# Design review: an antibody Fv against Deinococcus ThiS

This site on the thiamine biosynthesis protein ThiS from Deinococcus presents a binder with two kinds of chemistry side by side. A loop rich in proline, alanine and valine offers small nonpolar surfaces and exposed backbone. Around it lie arginine, lysine and glutamate side chains, charged at their tips but hydrocarbon along their stems.

Target sequence: MNNQTSVPPQVKPHAINVQVRYPAAVEPYHDHLTPSTTVGELKTLVLQAFGLTDGAVEQTGTVTYDLIYNRTKLTDPNETLGRLVGDHPEVKMALAQVITQG

Starting design: VH: EVQLQESGPSLVKPSQTLSLTCSVTGDSLSNALWNWIRKFPGNKLEYMGYIHSKGTIFYSPSLKSRISITRDTSKNQHYLQLNSVTSEDTATYYCASEDADSFTGLEYWGQGTTLTVSS VL: DIVMTQSHKFMSTSVGHRVSITCKASQDILSWLAWYQQKPGQSPKLLIYWYSNRYTGVPDRFTGSGSGTDFTLTISNVQSEDLADYFCQQDYKMPYTFGGGTKLEIK

Here is the predicted structure of the unmutated complex.
Amino acid sequence: MNNQTSVPPQVKPHAINVQVRYPAAVEPYHDHLTPSTTVGELKTLVLQAFGLTDGAVEQTGTVTYDLIYNRTKLTDPNETLGRLVGDHPEVKMALAQVITQG
Amino acid sequence: EVQLQESGPSLVKPSQTLSLTCSVTGDSLSNALWNWIRKFPGNKLEYMGYIHSKGTIFYSPSLKSRISITRDTSKNQHYLQLNSVTSEDTATYYCASEDADSFTGLEYWGQGTTLTVSS
Amino acid sequence: DIVMTQSHKFMSTSVGHRVSITCKASQDILSWLAWYQQKPGQSPKLLIYWYSNRYTGVPDRFTGSGSGTDFTLTISNVQSEDLADYFCQQDYKMPYTFGGGTKLEIK
């Protein structure tokens, strides 16, 4: 028999307070996102909030952006926020512009 | 290790342009904000603005009509100009860097250079 | 501009004691708060970033705490070399702004 009286109070899935700084922006992007949010999904939200387009071809070359966490570029778009930060309620990242020619 | 050093005149007359240089040596940050801050007599710090490693600029609104921040990447130098100075611009001027890959504060500071505006 | 207020311009303490320096922001700055130490004749030095993270080389007797609008720098086991001005600074929104500073004196 399972003891149903020991079920703890239901706690909503916690949200992670996500903040992303970009040098040309006056203030950081911030939102509360679920731990299942992927790096790729976050990047899409961040670029949209800053009015930026990944892969735009400009006079200086092709412009892309990387999310940086703990001074390290995030390379796996399928990685989740939950796996990056575990149970921490907050994460801070940077957005870096990359220009590639040819 | 990044090292910063301010240079320029110590005395400027009212209505003239203040011009200062920040020289960067040591390991250079490829992605940084290169900031200017000043400290007034009476111990108040004021943020003036930055130039980013990629060339974008921010000026504090209180100074926007008078300030210019530029750089010469070949000399690894950043420049501050402040037009139409008055005695209220007398201060110690600092350049300072912030890593734009982390945004963990103003990490490296120059020694500061005191500039007096006097008739 | 976000106004940063340090309500005490001066604080006095003795070696080995504990002191807390407060800083209040005029709006929620989330956790984008730094503390700087400026000893006489020196440039400011970064102590704490993101309200509670010690910068490299900063002794663990320096502790940052707080959230939102109210922040505290606590110095435990104060040493004679801690004689300095202490400034808080928000880096949430441009322009960055600084508190008015708190001068710590050691008797």
């Amino acid at each position: 028999m399972n003891n149903q009286t020991s079920v703890p109070p239901q706690v909503k899935p916690h949200a992670i307070n996500v903040q992303v700084r970009y040098p040309a922006a006056v203030e950081p992007y911030h939102d509360h996102l679920t731990p299942s949010t992927t790096v790729g999904e976050l990047k899409t939200l961040v670029l949209q909030a800053f009015g930026l387009t990944d892969g735009a071809v400009e006079q200086t070359g092709t412009v892309t952006y990387d999310l940086i966490y703990n001074r390290t570029k995030l390379t796996d778009p399928n990685e989740t926020l939950g796996r990056l930060v575990g149970d921490h309620p907050e994460v801070k990242m940077a957005l870096a512009q990359v220009i590639t020619q040819g | 290790e990044v090292q910063l050093q301010e240079s320029g005149p110590s005395l400027v007359k009212p209505s003239q342009t203040l011009s200062l240089t920040c020289s960067v040596t040591g390991d250079s940050l490829s992605n940084a904000l290169w900031n200017w801050i000043r400290k007034f007599p009476g111990n108040k710090l004021e943020y003036m603005g930055y130039i980013h490693s990629k060339g974008t600029i921010f000026y504090s609104p209180s100074l926007k009509s008078r300030i210019s921040i530029t750089r010469d990447t070949s000399k690894n130098q950043h420049y501050l100009q402040l037009n139409s100075v008055t005695s209220e611009d007398t201060a110690t001027y600092y350049c300072a860097s912030e890593d734009a890959d982390s945004f963990t504060g103003l990490e490296y500071w120059g020694q500061g250079t005191t500039l007096t505006v006097s008739s | 501009d976000i106004v940063m207020t340090q309500s005490h311009k001066f604080m006095s303490t003795s070696v080995g004691h504990r002191v807390s320096i407060t800083c209040k922001a005029s709006q929620d700055i989330l956790s984008w708060l730094a503390w700087y130490q400026q000893k006489p004749g020196q440039s400011p030095k970064l102590l704490i970033y993101w309200y509670s993270n010690r910068y490299t080389g900063v002794p663990d007797r320096f502790t940052g705490s707080g959230s939102g609008t109210d922040f505290t720098l606590t110095i435990s086991n104060v040493q004679s070399e801690d004689l300095a001005d202490y400034f808080c600074q928000q880096d949430y929104k441009m322009p960055y702004t600084f508190g008015g500073g708190t001068k710590l004196e050691i008797k």

All structures and outcomes described here were predicted computationally, and none was tested experimentally. Residues are numbered sequentially along each chain, without an antibody numbering scheme.

At the start, the heavy chain surrounded target P23 and reached target I68 and R71 through CDR-H3. The light chain covered target Q19, V26 to P28, H30, E90 and K92, and both chains met at target R21. Each design was made from, and compared with, the best design so far.

1. Heavy-chain S53D/D101L ranked far better than the start, and both mutations were kept. In CDR-H3, D101 had rested against target I68, whereas leucine lay against both I68 and R71, plausibly suiting the arginine's hydrocarbon stem. Position 53 in CDR-H2 had no steady contact before or after. Heavy-chain T56 gained contact with target A24, and heavy-chain S102 lost its hydrogen bond to R71. The contacts pointed toward position 101, but neither mutation was tested alone.

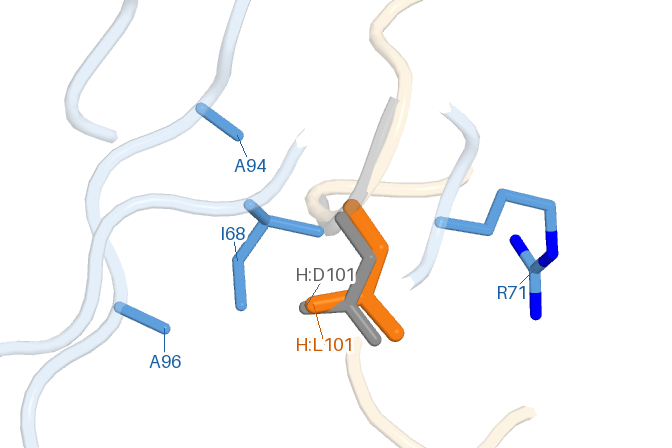
Heavy-chain D101L, with the old side chain in gray, the new one in orange and target I68, R71, A94 and A96 in blue. Throughout, dashed lines are the polar contacts of just the one model drawn; a bond that most other predictions lack is treated as absent in the text.

2. Heavy-chain F58L was expected to be a stronger binder and was carried forward. Phenylalanine at this CDR-H2 position had made no lasting contact, while leucine met target V26, suggesting that the smaller side chain fitted better beside the nonpolar loop. Among other shifts, light-chain D91 gained a salt bridge to target R21 and light-chain K93 left V26.

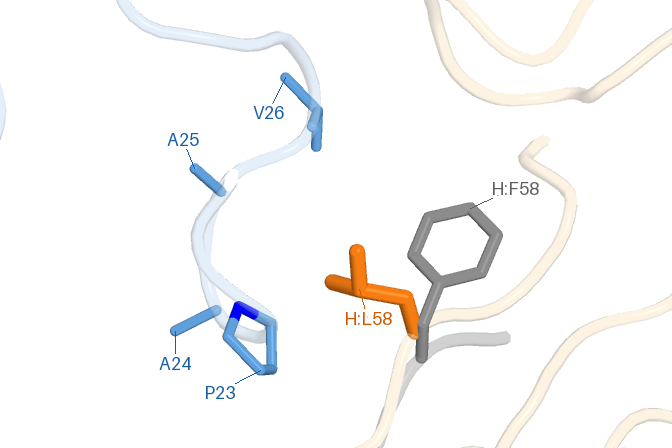
Heavy-chain F58L beside target P23, A24, A25 and V26.

3. Light-chain Y51F ranked about the same and was not kept. The CDR-L2 tyrosine had only grazed target E90, and phenylalanine made no steady contact, so the hydroxyl seemed to matter little. A salt bridge appeared between heavy-chain E98 and target R21 without evident benefit.

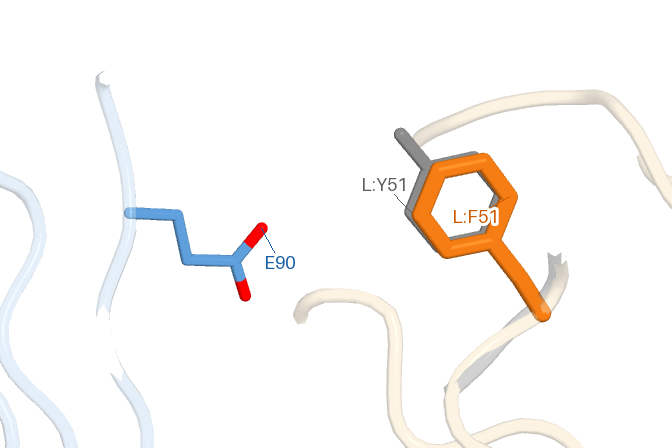
Light-chain Y51F near target E90.

4. Heavy-chain L101P with light-chain W32Y ranked far worse and was discarded. L101 had covered target I68 and R71, while W32 in CDR-L1 had hydrogen-bonded to target Q19 and touched Q19, R21, P28 and K92. The variant could not be placed reliably on the target, leaving its contacts unknown. A constrained CDR-H3 backbone, a smaller aromatic ring or both could have been responsible.

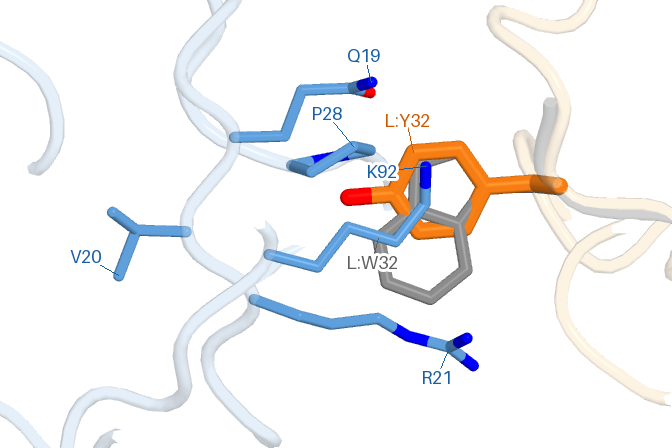
Light-chain W32Y, laid onto the earlier design's pose, with target Q19, V20, R21, P28 and K92.

5. Heavy-chain T56F with light-chain Y51A was computed to be favorable and became the best design so far. Threonine in CDR-H2 had touched only target A24, but phenylalanine spanned P23, A24 and Q97, probably burying more of the loop. Alanine gave up the tyrosine's marginal contact with target E90. Light-chain Y92 gained packing and a hydrogen bond with target H30, while light-chain W32 lost packing against target Q19 and P28. The two mutations' contributions were not separated.

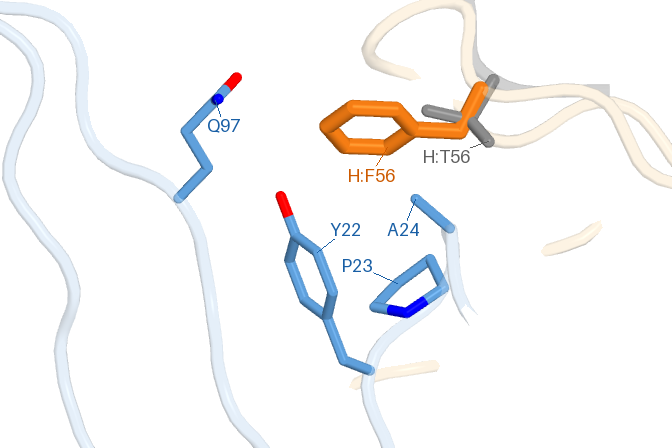
Heavy-chain T56F with target Y22, P23, A24 and Q97.

6. Heavy-chain F103L with light-chain Y92F left the ranking essentially unchanged, and neither was retained. Leucine in CDR-H3 held target R21 and A94 but lost P23. Phenylalanine in CDR-L3 stayed against target P28 and H30, exchanging the hydrogen bond to H30 for one from its backbone to R21. The light-chain D91 salt bridge also disappeared, so these losses were apparently minor or compensated.

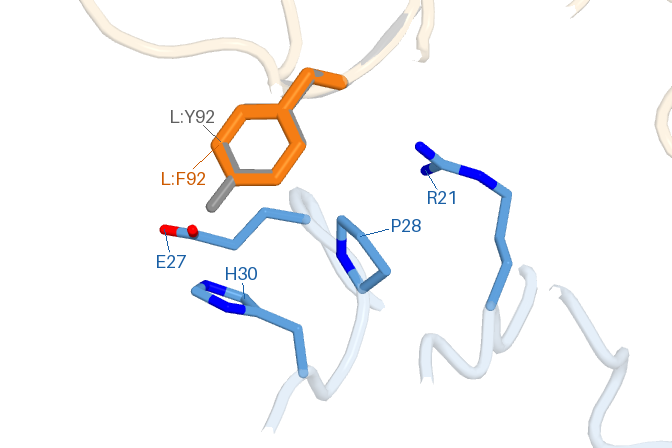
Light-chain Y92F among target R21, E27, P28 and H30.

7. Heavy-chain F56L with light-chain L30M was computed to be neutral and was set aside. Leucine still covered target P23 and A24, touching Y22 in place of Q97. Methionine in CDR-L1 preserved the contacts with target Q19 and H30. Position 56 therefore did not seem to require an aromatic ring.

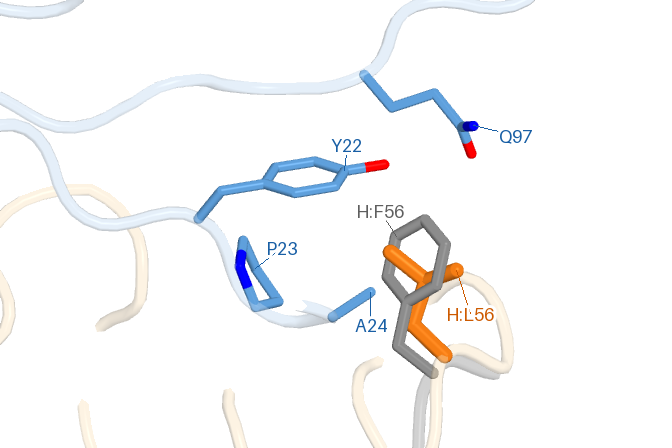
Heavy-chain F56L beside target Y22, P23, A24 and Q97.

8. Light-chain W50D was expected to be a weaker binder and was dropped. The CDR-L2 tryptophan had lain against target K92; aspartate kept contact and added a salt bridge. A broad ring along the lysine was probably worth more than a charge pair, which must pay for shedding water. Light-chain Y92 also lost its hold on target H30, which may have contributed.

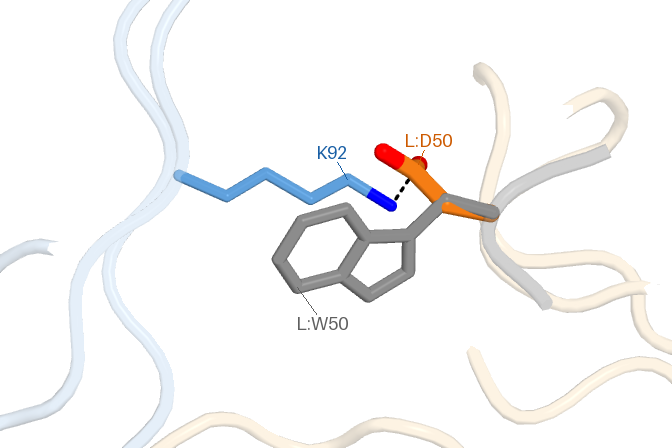
Light-chain W50D next to target K92.

9. Heavy-chain L101E ranked level with the best design so far, so leucine stayed. Glutamate kept contact with target I68, lost it with R71 and formed no salt bridge. Tolerance of an acid here argued against reading the first design's gain simply as removal of a negative charge. Glutamate's extra methylene may have supplied packing that aspartate could not.

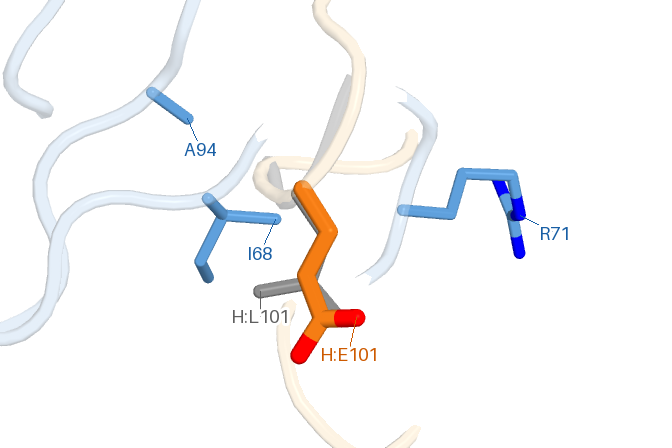
Heavy-chain L101E with target I68, R71 and A94.

10. Light-chain Y92R/M94F was computed to make little difference and was not adopted. Arginine only brushed the surface where tyrosine had engaged target P28 and H30. Phenylalanine, also in CDR-L3, preserved methionine's packing and backbone hydrogen bond with target V26. Light-chain D91 lost its salt bridge, but light-chain W32 regained packing against target Q19 and P28, perhaps offsetting the losses.

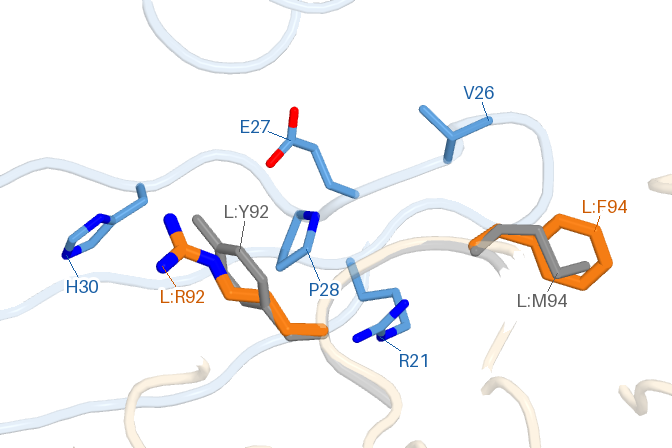
Light-chain Y92R/M94F with target R21, V26, E27, P28 and H30.

11. With heavy-chain L101I, predicted binding was about the same, and leucine again remained. Isoleucine reached the same target residues, I68 and R71, although neighboring heavy-chain S102 slipped off R71. This patch appeared to accept either branching pattern.

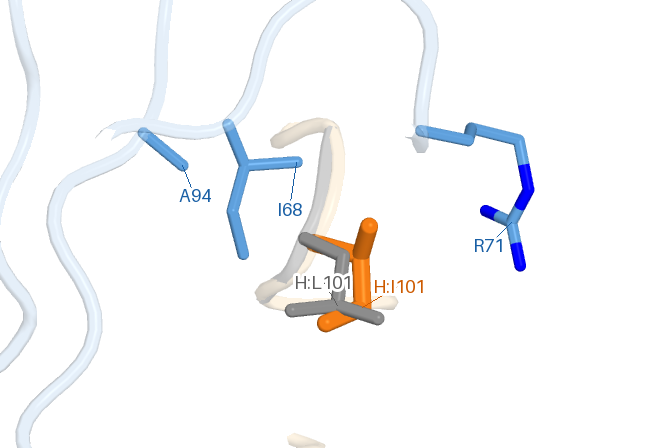
Heavy-chain L101I near target I68, R71 and A94.

12. Light-chain M94I ranked neither better nor worse and was not kept. Like methionine, isoleucine lay against target V26 and made the backbone-to-backbone hydrogen bond. That bond uses no side-chain atoms, which may explain the tolerance for different nonpolar shapes.

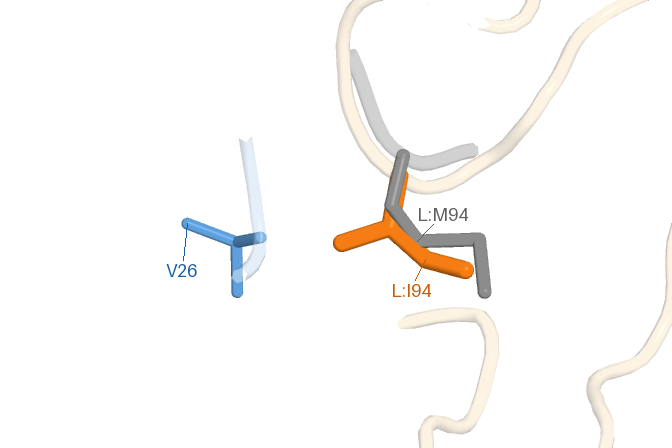
Light-chain M94I beside target V26.

13. Heavy-chain L33K/L58F was computed to be strongly unfavorable and was rejected. Position 33 in CDR-H1 only skimmed target P23 with either residue, while restoring F58 removed leucine's contacts with target A24 and V26. Losses elsewhere included the hydrogen bond from light-chain Y96 to target R21. The reversion probably hurt, as design 2 suggested, and a charge near the nonpolar loop may have added to the cost.

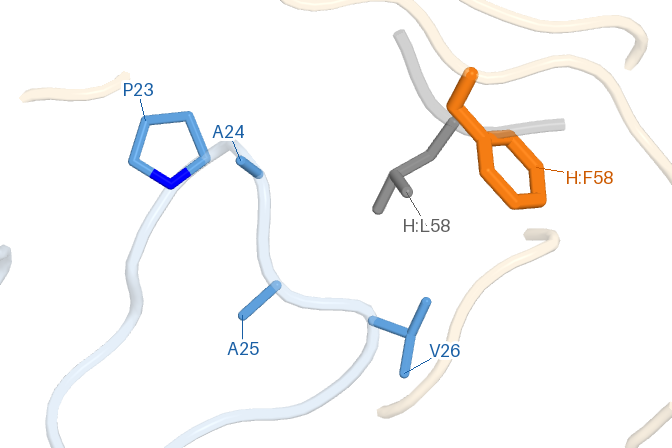
Heavy-chain L58F with target P23, A24, A25 and V26.

14. Heavy-chain F56V with light-chain M94A ranked worse and was not carried forward. Valine retained target A24 but lost P23 and Q97. Alanine kept the backbone bond to target V26 without the side-chain packing. Heavy-chain L58 also left V26, and heavy-chain L101 and S102 left target R71. Either shortened side chain could have cost useful coverage of the loop.

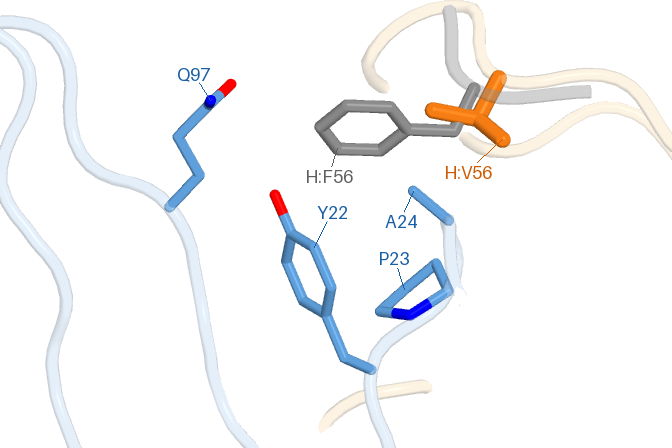
Heavy-chain F56V near target Y22, P23, A24 and Q97.

15. Heavy-chain L101P alone was expected to be a weaker binder and was discarded. Leucine's packing against target I68 and R71 gave way to glancing contacts with these and A94, and heavy-chain S102 lost R71. Proline's short reach and restricted backbone were plausible causes. The decline was smaller than in design 4, suggesting that light-chain W32Y had done additional harm there.

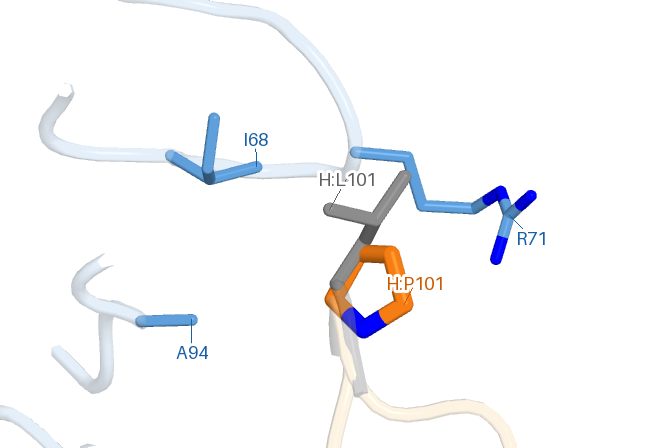
Heavy-chain L101P beside target I68, R71 and A94.

16. Heavy-chain L58M with light-chain D91W ranked far worse, and neither was kept. Methionine held target V26 but lost A24. Tryptophan in CDR-L3 retained the backbone hydrogen bond to target R21 but could not form the salt bridge. Heavy-chain F56 lost target P23, and heavy-chain L101 and S102 lost target R71. Bulk at the center may have displaced the interface, though neither mutation was isolated.

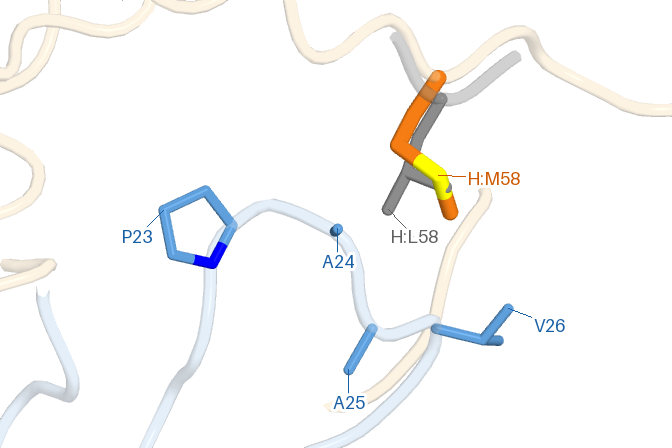
Heavy-chain L58M with target P23, A24, A25 and V26.

17. Light-chain D91N was computed to be neutral, so aspartate stayed. The similarly sized asparagine kept the backbone hydrogen bond to target R21 and gave up the salt bridge. Loss of that charge pair was therefore unlikely to explain design 16 by itself.

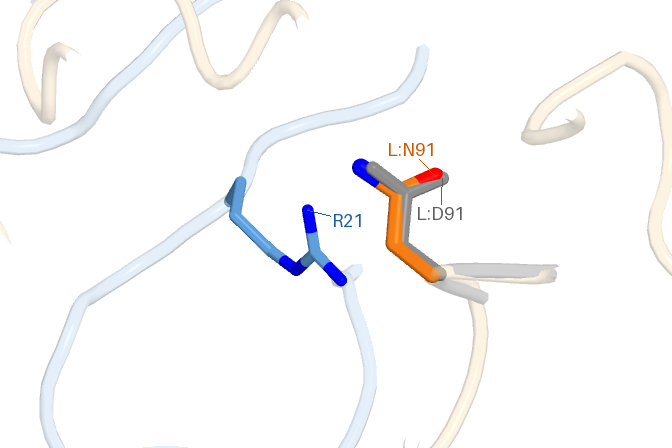
Light-chain D91N next to target R21.

Design 5 was the best overall, carrying heavy-chain S53D/T56F/F58L/D101L and light-chain Y51A. It ranked far better than the start, and its interface was predicted with confidence.

Final design: VH: EVQLQESGPSLVKPSQTLSLTCSVTGDSLSNALWNWIRKFPGNKLEYMGYIHDKGFILYSPSLKSRISITRDTSKNQHYLQLNSVTSEDTATYYCASEDALSFTGLEYWGQGTTLTVSS VL: DIVMTQSHKFMSTSVGHRVSITCKASQDILSWLAWYQQKPGQSPKLLIYWASNRYTGVPDRFTGSGSGTDFTLTISNVQSEDLADYFCQQDYKMPYTFGGGTKLEIK

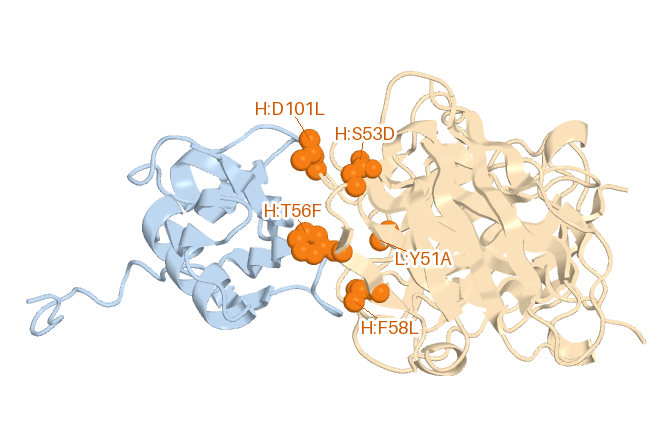
The whole final complex, with the target in pale blue, the binder in pale orange and side chains that differ from the start as orange spheres.

The predictions favored well-fitted nonpolar coverage of the target's P23 to V26 loop. Leucine at heavy-chain 58 was the only improvement shown by a single mutation. Phenylalanine or leucine served at heavy-chain 56, as did methionine, isoleucine or phenylalanine at light-chain 94. Against target I68, heavy-chain 101 appeared to need reach more than a particular charge, accepting leucine, isoleucine or glutamate.

At the charged residues, the predictions favored tryptophan at light-chain 50 against target K92 and, less directly, at light-chain 32 across target R21 and K92. A small polar residue sufficed at light-chain 91, and light-chain 92 was permissive. Heavy-chain Y50 and H52 on target P23, heavy-chain D99 on target R71, light-chain S31 on target E90 and K92, and light-chain Y96 on target R21 also carried the interface but were never varied.

The predictions disfavored proline at heavy-chain 101 and trading the light-chain W50 ring for a salt bridge. On the weaker evidence of paired mutations, they also argued against lysine at heavy-chain 33, bulk at light-chain 91, and shortening heavy-chain 56 and light-chain 94 together.